Reshaping a two-helix minibinder against a BPSL0067 family protein

A phenylalanine sits on a short helix near the end of our target, a bacterial BPSL0067 family protein, with a methionine beside it and a glycine- and proline-rich loop just beyond. A 66-residue minibinder lays two helices across this patch and the neighbouring loops. Every structure and binding verdict here comes from computation, with no experiment behind it.

The target sequence is: MPFVVDVSKVQLNVEGAYKNGKGNTECVVFVQQAPLVGGGSVPGTSLWKKGKYVKDAKAGEIAKGTVIATFDDNGNYPADQRHAAVYISQDDNGITVYDQWNSQKKVLQRVLRYTESTTRSVNNGNFFWVVETAATVANAMTEPEHQKMFCGPYGPSE

The starting binder is: SAADEKMAKILEEILQIVRKALGDRQESMRRNPRASADAREFAAEEDEDDEQTIQMLEAEIRRLAQ

In silico complex, binder last:
Amino acid sequence: MPFVVDVSKVQLNVEGAYKNGKGNTECVVFVQQAPLVGGGSVPGTSLWKKGKYVKDAKAGEIAKGTVIATFDDNGNYPADQRHAAVYISQDDNGITVYDQWNSQKKVLQRVLRYTESTTRSVNNGNFFWVVETAATVANAMTEPEHQKMFCGPYGPSE
Amino acid sequence: SAADEKMAKILEEILQIVRKALGDRQESMRRNPRASADAREFAAEEDEDDEQTIQMLEAEIRRLAQ
């Protein structure tokens, strides 16, 4: 089940809008703190799994605001070249996203261009999938008393 | 209760998912130490949070199982 950020509530170009308890503006901090359409929260990255491959999606198949990320060959959020972003649109040249990272310090719009490479890169749209989680996890997250066990470290309680 | 037992089984499945993801990430980091620097730019400190999540899951599973 995809996670959809309400893009109308995203604080674009606002330094430090999405930071963790140490003041860091990591990419995952943004996608875990941003308000979701319909409420709820993005789970911790150990609970992420590959959804739809973004490049192959047809027009309208991926909702604006959908959380997307890089994944490794095991289908996990990777140890290297790991990135999460909010999908806005795509064309034949790349994916338009909202994202941030530590040295950028704020959410901006950028294009993840498709470039010819077999090596995963956080700047190459060829390596992005929709973020989903297992149905078991999604169902457990609807239980209020257990919700904090599954929210990412930067989620609503931050 | 029957509800507690069902939830405990659900949490055990999730615990296995978290342990596998943590183990795979730790193995990948051992094979490529440069990945740690890239991780700091885009996401950091999740191994410690996953270990805390595992401890919280284990405790809640024990509580539900009595």
């Amino acid at each position: 089940m995809p996670f959809v950020v309400d893009v109308s509530k995203v604080q674009l170009n606002v330094e430090g809008a999405y930071k963790n308890g140490k003041g860091n503006t990591e990419c995952v901090v943004f996608v875990q703190q941003a308000p979701l359409v319909g409420g709820g929260s993005v789970p911790g990255t150990s609970l992420w799994k590959k959804g739809k491959y973004v490049k192959d999606a047809k027009a309208g198949e991926i909702a604006k605001g959908t959380v997307i990320a890089t994944f490794d060959d095991n289908g996990n959020y990777p140890a290297d070249q790991r990135h999460a972003a909010v999908y806005i649109s795509q064309d034949d040249n790349g994916i338009t996203v909202y994202d941030q990272w530590n040295s950028q310090k704020k959410v901006l719009q950028r294009v993840l261009r498709y470039t010819e490479s077999t090596t995963r890169s956080v700047n190459n749209g060829n390596f992005f999938w929709v973020v989903e989680t297992a149905a078991t996890v999604a169902n457990a997250m609807t239980e209020p008393e257990h919700q904090k066990m599954f929210c990412g470290p930067y989620g609503p309680s931050e | 209760s029957a509800a507690d037992e069902k939830m405990a089984k659900i949490l055990e499945e999730i615990l296995q998912i978290v342990r596998k993801a943590l183990g795979d990430r730790q193995e990948s980091m051992r094979r490529n130490p440069r990945a740690s620097a890239d991780a700091r730019e885009f996401a950091a400190e999740e191994d410690e949070d996953d270990e805390q999540t595992i401890q919280m899951l284990e405790a809640e599973i024990r509580r539900l199982a009595q």

Each step changes the best design so far. Changes always belong to the binder, and the residues they touch belong to the target.

Step 1 is D38H/E45D/D49F, all on the second helix. Binder D38 grazes target Q81, E45 forms a salt bridge with K22, and D49 rests on P153. Introducing these changes increases predicted affinity, and they carry forward. The pose shifts: H38 hydrogen-bonds to E26, D45 keeps the bridge, and F49 covers G152 and P153. A ring plausibly suits that loop better than a carboxylate, though no single change can take the credit.

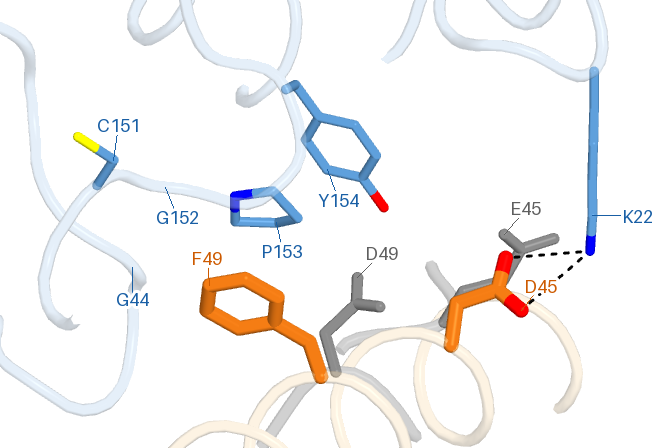
E45D and D49F near target K22, G152 and P153, with old side chains gray, new ones orange and target residues blue. In every panel, a dashed line is a polar contact in that particular model; a bond that most other predictions lack is treated as absent in the text.

Step 2 is F49L/T53A/R63M. Binder F49 lies on target G152 and P153, while T53 and R63 only brush M149 and E145. Per the model, this set severely impairs recognition. L49 touches P153 and Y154, A53 still brushes M149, and M63 finds no steady partner. Losing the ring may matter, but so may either companion change.

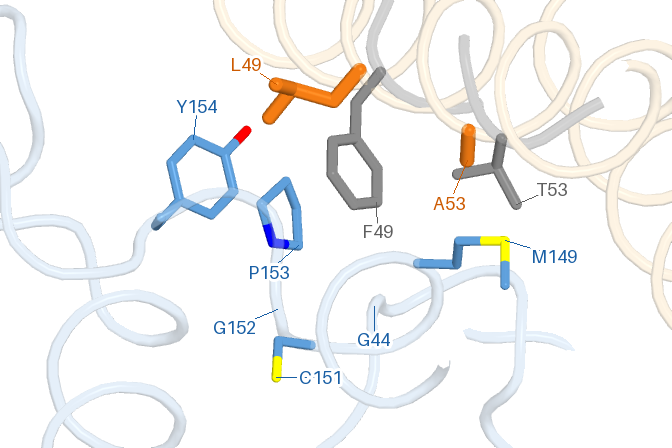
F49L and T53A beside target M149, G152, P153 and Y154.

Step 3 is A21I/M29Q/E60D. On the first helix, A21 sits against target S46 and M29 against A79; on the second, E60 hydrogen-bonds to H146. Under this variant, interaction is predicted to be strongly disfavoured. The binder cannot be placed reliably, so there are no contacts to explain why.

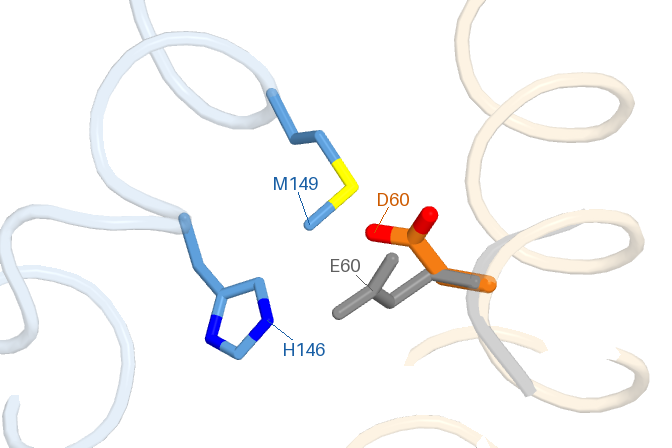
E60D laid onto the earlier design's pose, near target H146 and M149.

Step 4 is D24H/M29W. Binder D24 hydrogen-bonds to target N76, and M29 leans on A79. The computed binding call is a loss. H24 bonds to D72 and N74, and W29 stays on A79, but binder F42 loses target R82. The larger side chains may disturb the fit elsewhere.

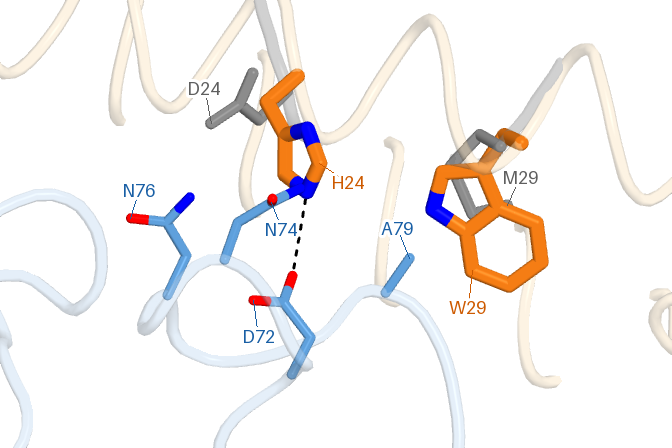
D24H and M29W with target D72, N74, N76 and A79.

Step 5 is L57F, at a second-helix leucine nestled against target M149 and F150. Predicted affinity stands below that of the best design so far. F57 keeps both partners, but the pose shifts, taking binder H38 off E26 and F42 off R82 and Y154. The ring probably needs more room than this spot offers.

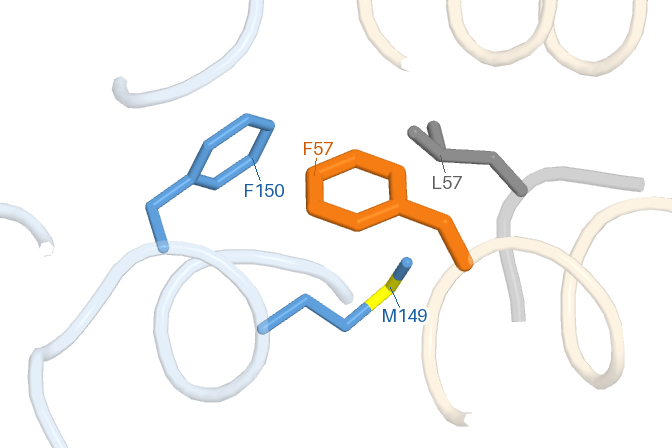
L57F against target M149 and F150.

Step 6 is I17R/S28F/F49L. Binder I17 skims target S46, L47, A134 and V137, S28 skims A79, and F49 covers G152 and P153. Introducing the trio leaves predicted affinity about unchanged, and it is not kept. R17 bonds to N76 and the backbone of S46 and W48, F28 meets A79 and D80, and L49 keeps both loop contacts. Repulsion between R17 and target K49, along with hydrogen bonds lost elsewhere, may cancel the gains.

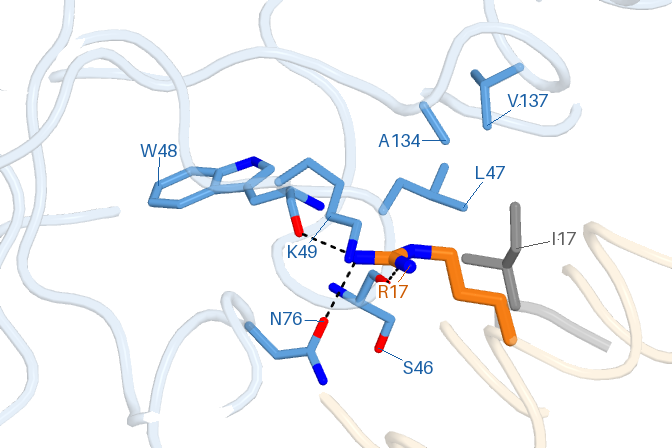
I17R among target S46, W48, K49 and N76.

Step 7 is I17F, at the same loosely engaged first-helix position. Per the model, it impairs recognition. F17 reaches target K49 and A134, while binder E13 loses its hydrogen bond to T136, so the added bulk may unsettle the neighbouring turn of helix.

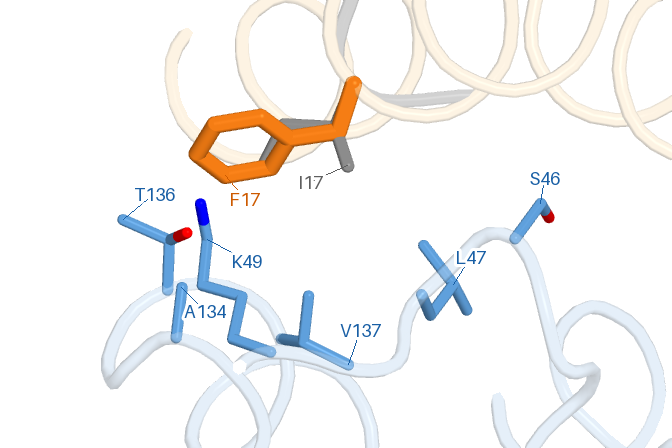
I17F near target K49, A134 and T136.

Step 8 is D45R, reversing the charge of the residue paired with target K22. Under this variant, interaction is predicted to be favoured, and R45 carries forward. It forms a salt bridge with E26, despite lying near the positive R82. Binder H38 switches from E26 to R82, and A39 settles onto A79 and D80. Arginine's charge and reach probably allow this rearrangement.

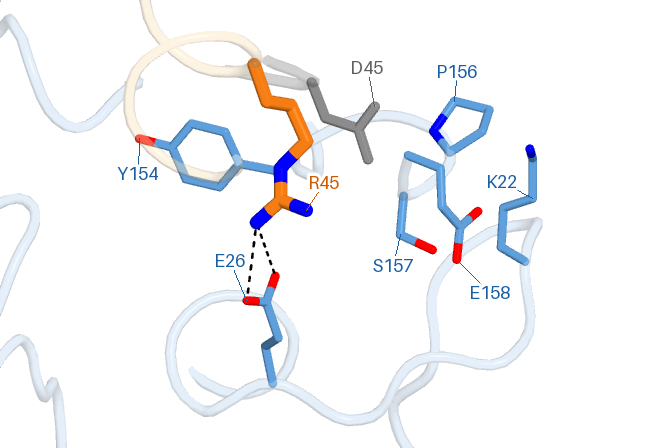
D45R with target K22, E26 and Y154.

Step 9 is A21I alone, where the alanine's methyl group meets target S46. The computed binding call is a large loss. I21 still touches S46, but binder V18 comes off L47 and D24 off N74. Isoleucine may wedge the first helix away from the surface.

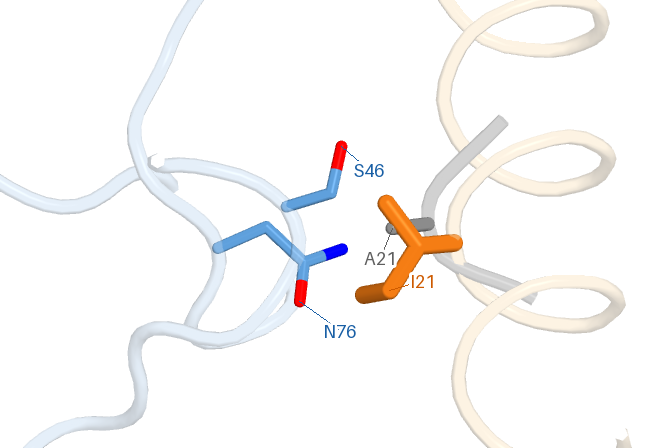
A21I beside target S46 and N76.

Step 10 is A21V/F49W. Binder A21 touches target S46, while F49 by now has no steady partner. Predicted affinity stands above that of the best design so far, and both changes carry forward. V21 meets S46 and N76, and W49 spreads over C151, G152, P153 and E158. The broad indole seems suited to this loop, and valine may fit where the longer isoleucine does not, though their contributions cannot be separated.

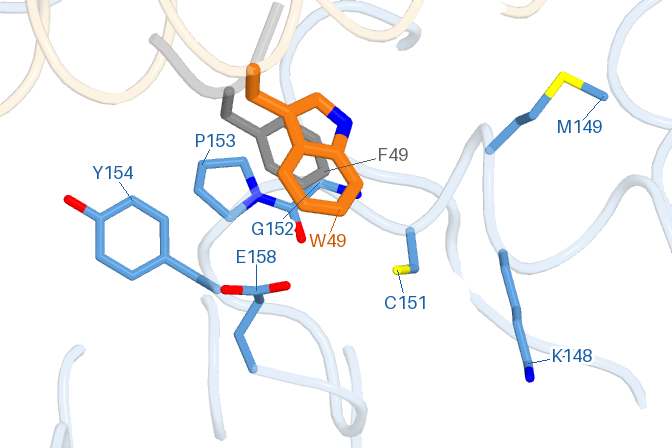
F49W along target C151, G152, P153 and E158.

Step 11 is M7F/R25I, both on the first helix. M7 rests on target H146, and R25 grazes S46. Per the model, the pair severely impairs recognition. F7 touches A140 and H146, I25 has no stable contact, and binder R45 and E46 both leave P153. The local contacts do not explain so large a drop.

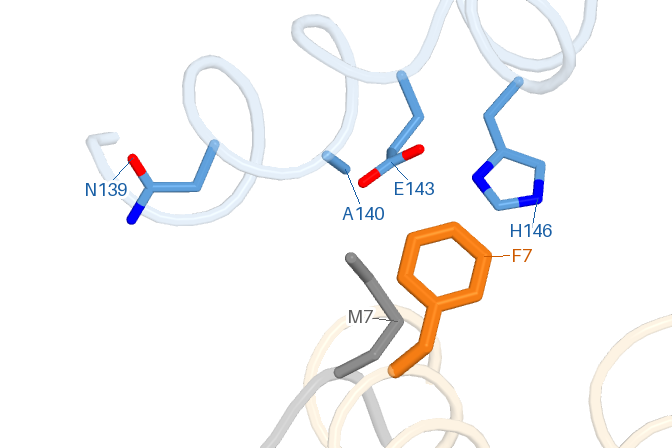
M7F near target A140, E143 and H146.

Step 12 is M7Q/T53V. Binder M7 lies on target H146, and T53 hydrogen-bonds to the backbone of M149. Interaction is predicted to be essentially unaffected, and neither change is kept. Q7 only brushes H146, while V53 leans on F150. New hydrophobic contact may make up for the missing hydroxyl.

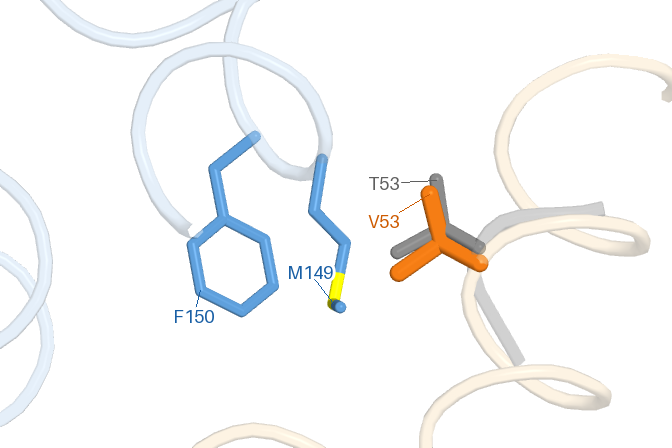
T53V beside target M149 and F150.

Step 13 is D24Q, at an aspartate that touches target N74 and hydrogen-bonds to N76. The computed binding call is no real change, so D24 stays. Glutamine reproduces both contacts, suggesting that hydrogen bonding matters more here than charge.

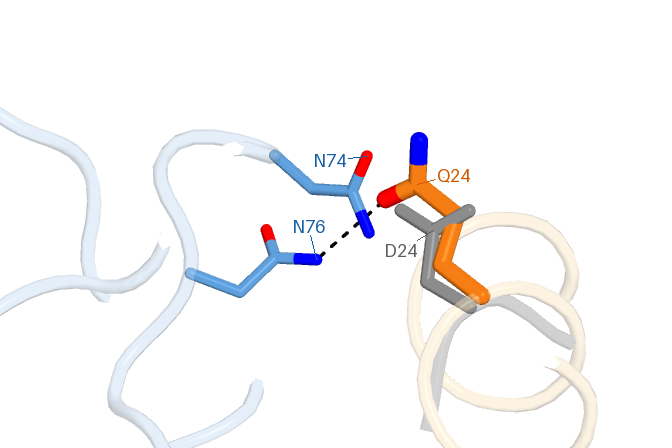
D24Q with target N74 and N76.

Step 14 is I10Y/I14L/D24P. Binder I10 lies on target T136 and N139, I14 on T136, V137 and F150, and D24 bonds to N76. Introducing these changes sharply decreases predicted affinity. Y10 keeps N139 and makes a backbone hydrogen bond to T136, and L14 adds A140, but P24 merely grazes N74. Proline, which loses the N76 bond and tends to disrupt helices, is a plausible but unproven cause.

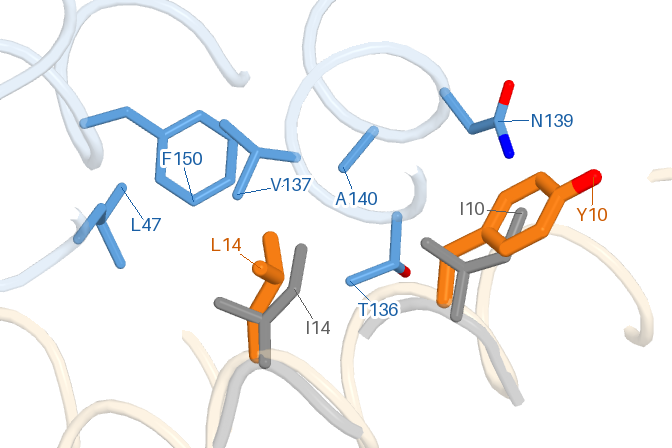
I14L and I10Y against target T136, V137, N139, A140 and F150.

Step 15 is M29W/R45K. M29 now just brushes target A79, while R45 has come to lie along P153 and Y154, hydrogen-bonding to the latter. Per the model, recognition is severely impaired. W29 rests on A79, and K45 hardly reaches Y154. Lysine keeps the charge but lacks arginine's flat, hydrogen-bonding head, which may matter, although W29 also appears in the step 4 loss.

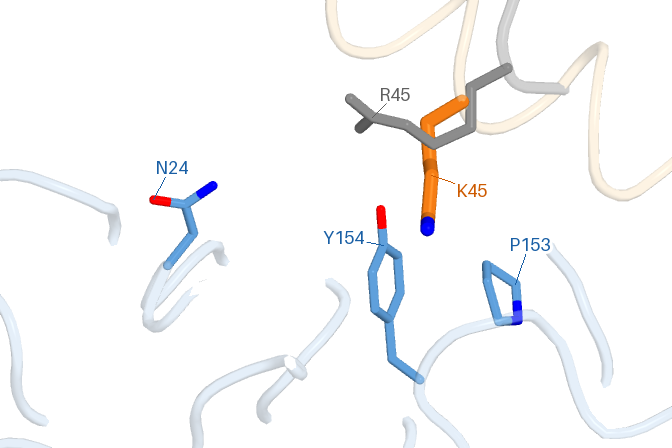
R45K near target N24, P153 and Y154.

Step 16 is I14Y/V21I/N32D. Binder I14 contacts target T136, V137 and F150, V21 contacts S46 and N76, and N32, in the connecting loop, has no steady partner. Under this variant, interaction is predicted to be strongly disfavoured. Y14 trades T136 for L47 and bonds to the M149 backbone, I21 loses N76, and D32 stays unengaged. Step 9 makes I21 a suspect, and the bulky tyrosine may contribute.

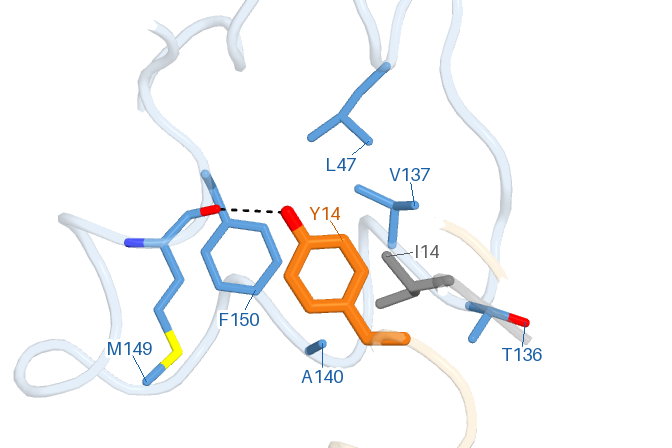
I14Y among target L47, V137, M149 and F150.

Step 17 is F42A/E46K/T53S. Binder F42 nests among target Y77, A79, R82 and Y154, E46 bonds to T45 and S46 and touches P153, and T53 bonds to the M149 backbone. The computed binding call is a large loss. The pose shifts, with A42 scarcely reaching A79 and R82, K46 keeping both hydrogen bonds, and S53 disengaged. Emptying the ring's pocket is the likeliest cause, though it is not isolated.

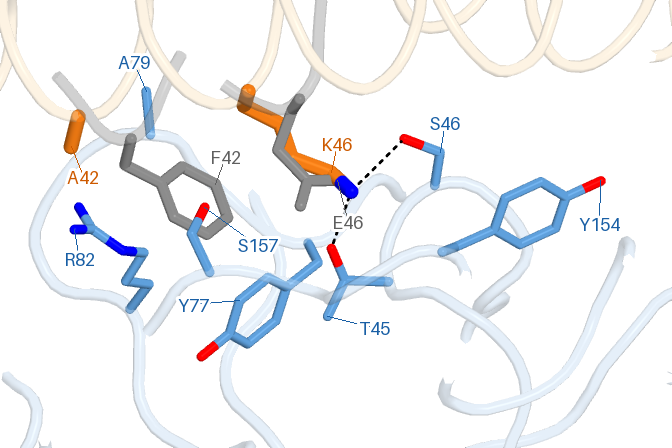
E46K and F42A with target T45, S46, Y77, A79, R82 and Y154.

Step 18 is M7R/W49R. Binder M7 touches target H146, and W49 spans C151, G152, P153 and E158. Predicted affinity stands about level with that of the best design so far, and the pair is not kept. R7 forms salt bridges with E143 and E145, while R49 bonds to the C151 backbone and lies on P153. These polar contacts may offset the lost indole.

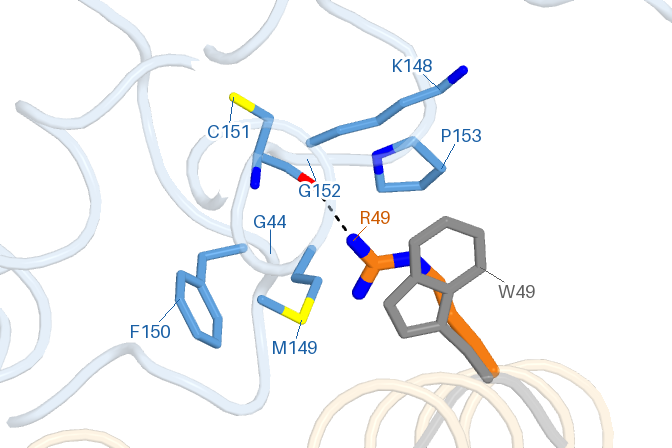
W49R beside target C151, G152 and P153.

The best design overall is the one from step 10. It carries A21V/D38H/E45R/D49W relative to the start and is predicted to bind far better, with a confidently modelled interface.

Its sequence is: SAADEKMAKILEEILQIVRKVLGDRQESMRRNPRASAHAREFAAREDEWDEQTIQMLEAEIRRLAQ

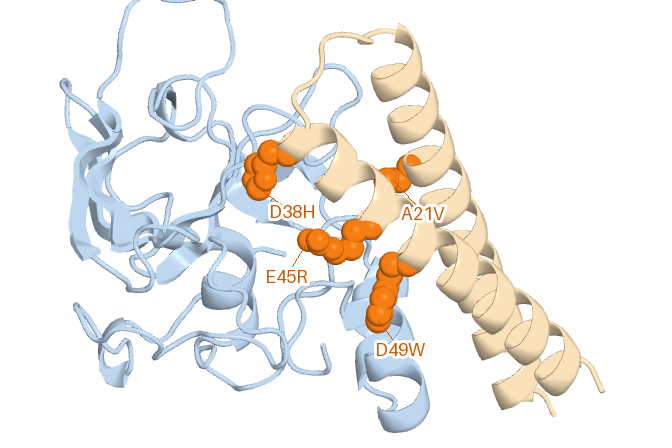
The whole final complex, with the target pale blue, the binder pale orange and side chains that differ from the start as orange spheres.

The predictions favour a binder that covers the target's helical patch with aliphatic side chains: I10 and I14 around target T136, and I14, M56 and L57 around M149 and F150. On the target's loops they favour rings, with binder F42 among Y77, A79, R82 and Y154, and W49 over G152 and P153. The evidence for those rings comes from combined changes, and leucine or arginine at 49 can break even in the right company.

At binder position 45, arginine is favoured over aspartate, the one improvement traced to a single change. Position 21 suits alanine or valine, and position 24 suits aspartate or glutamine bonding to target N76. Binder H38, E46, D50 and E60 complete the modelled interface with hydrogen bonds to target R82, T45, S46 and H146.

The predictions argue most directly against isoleucine at binder position 21 and phenylalanine at 17 or 57. Proline at 24, tryptophan at 29, alanine at 42 and lysine at 45 are suspect, but appear only alongside other changes. Against this target, extra bulk seems worthwhile only where it leaves the rest of the binder well seated.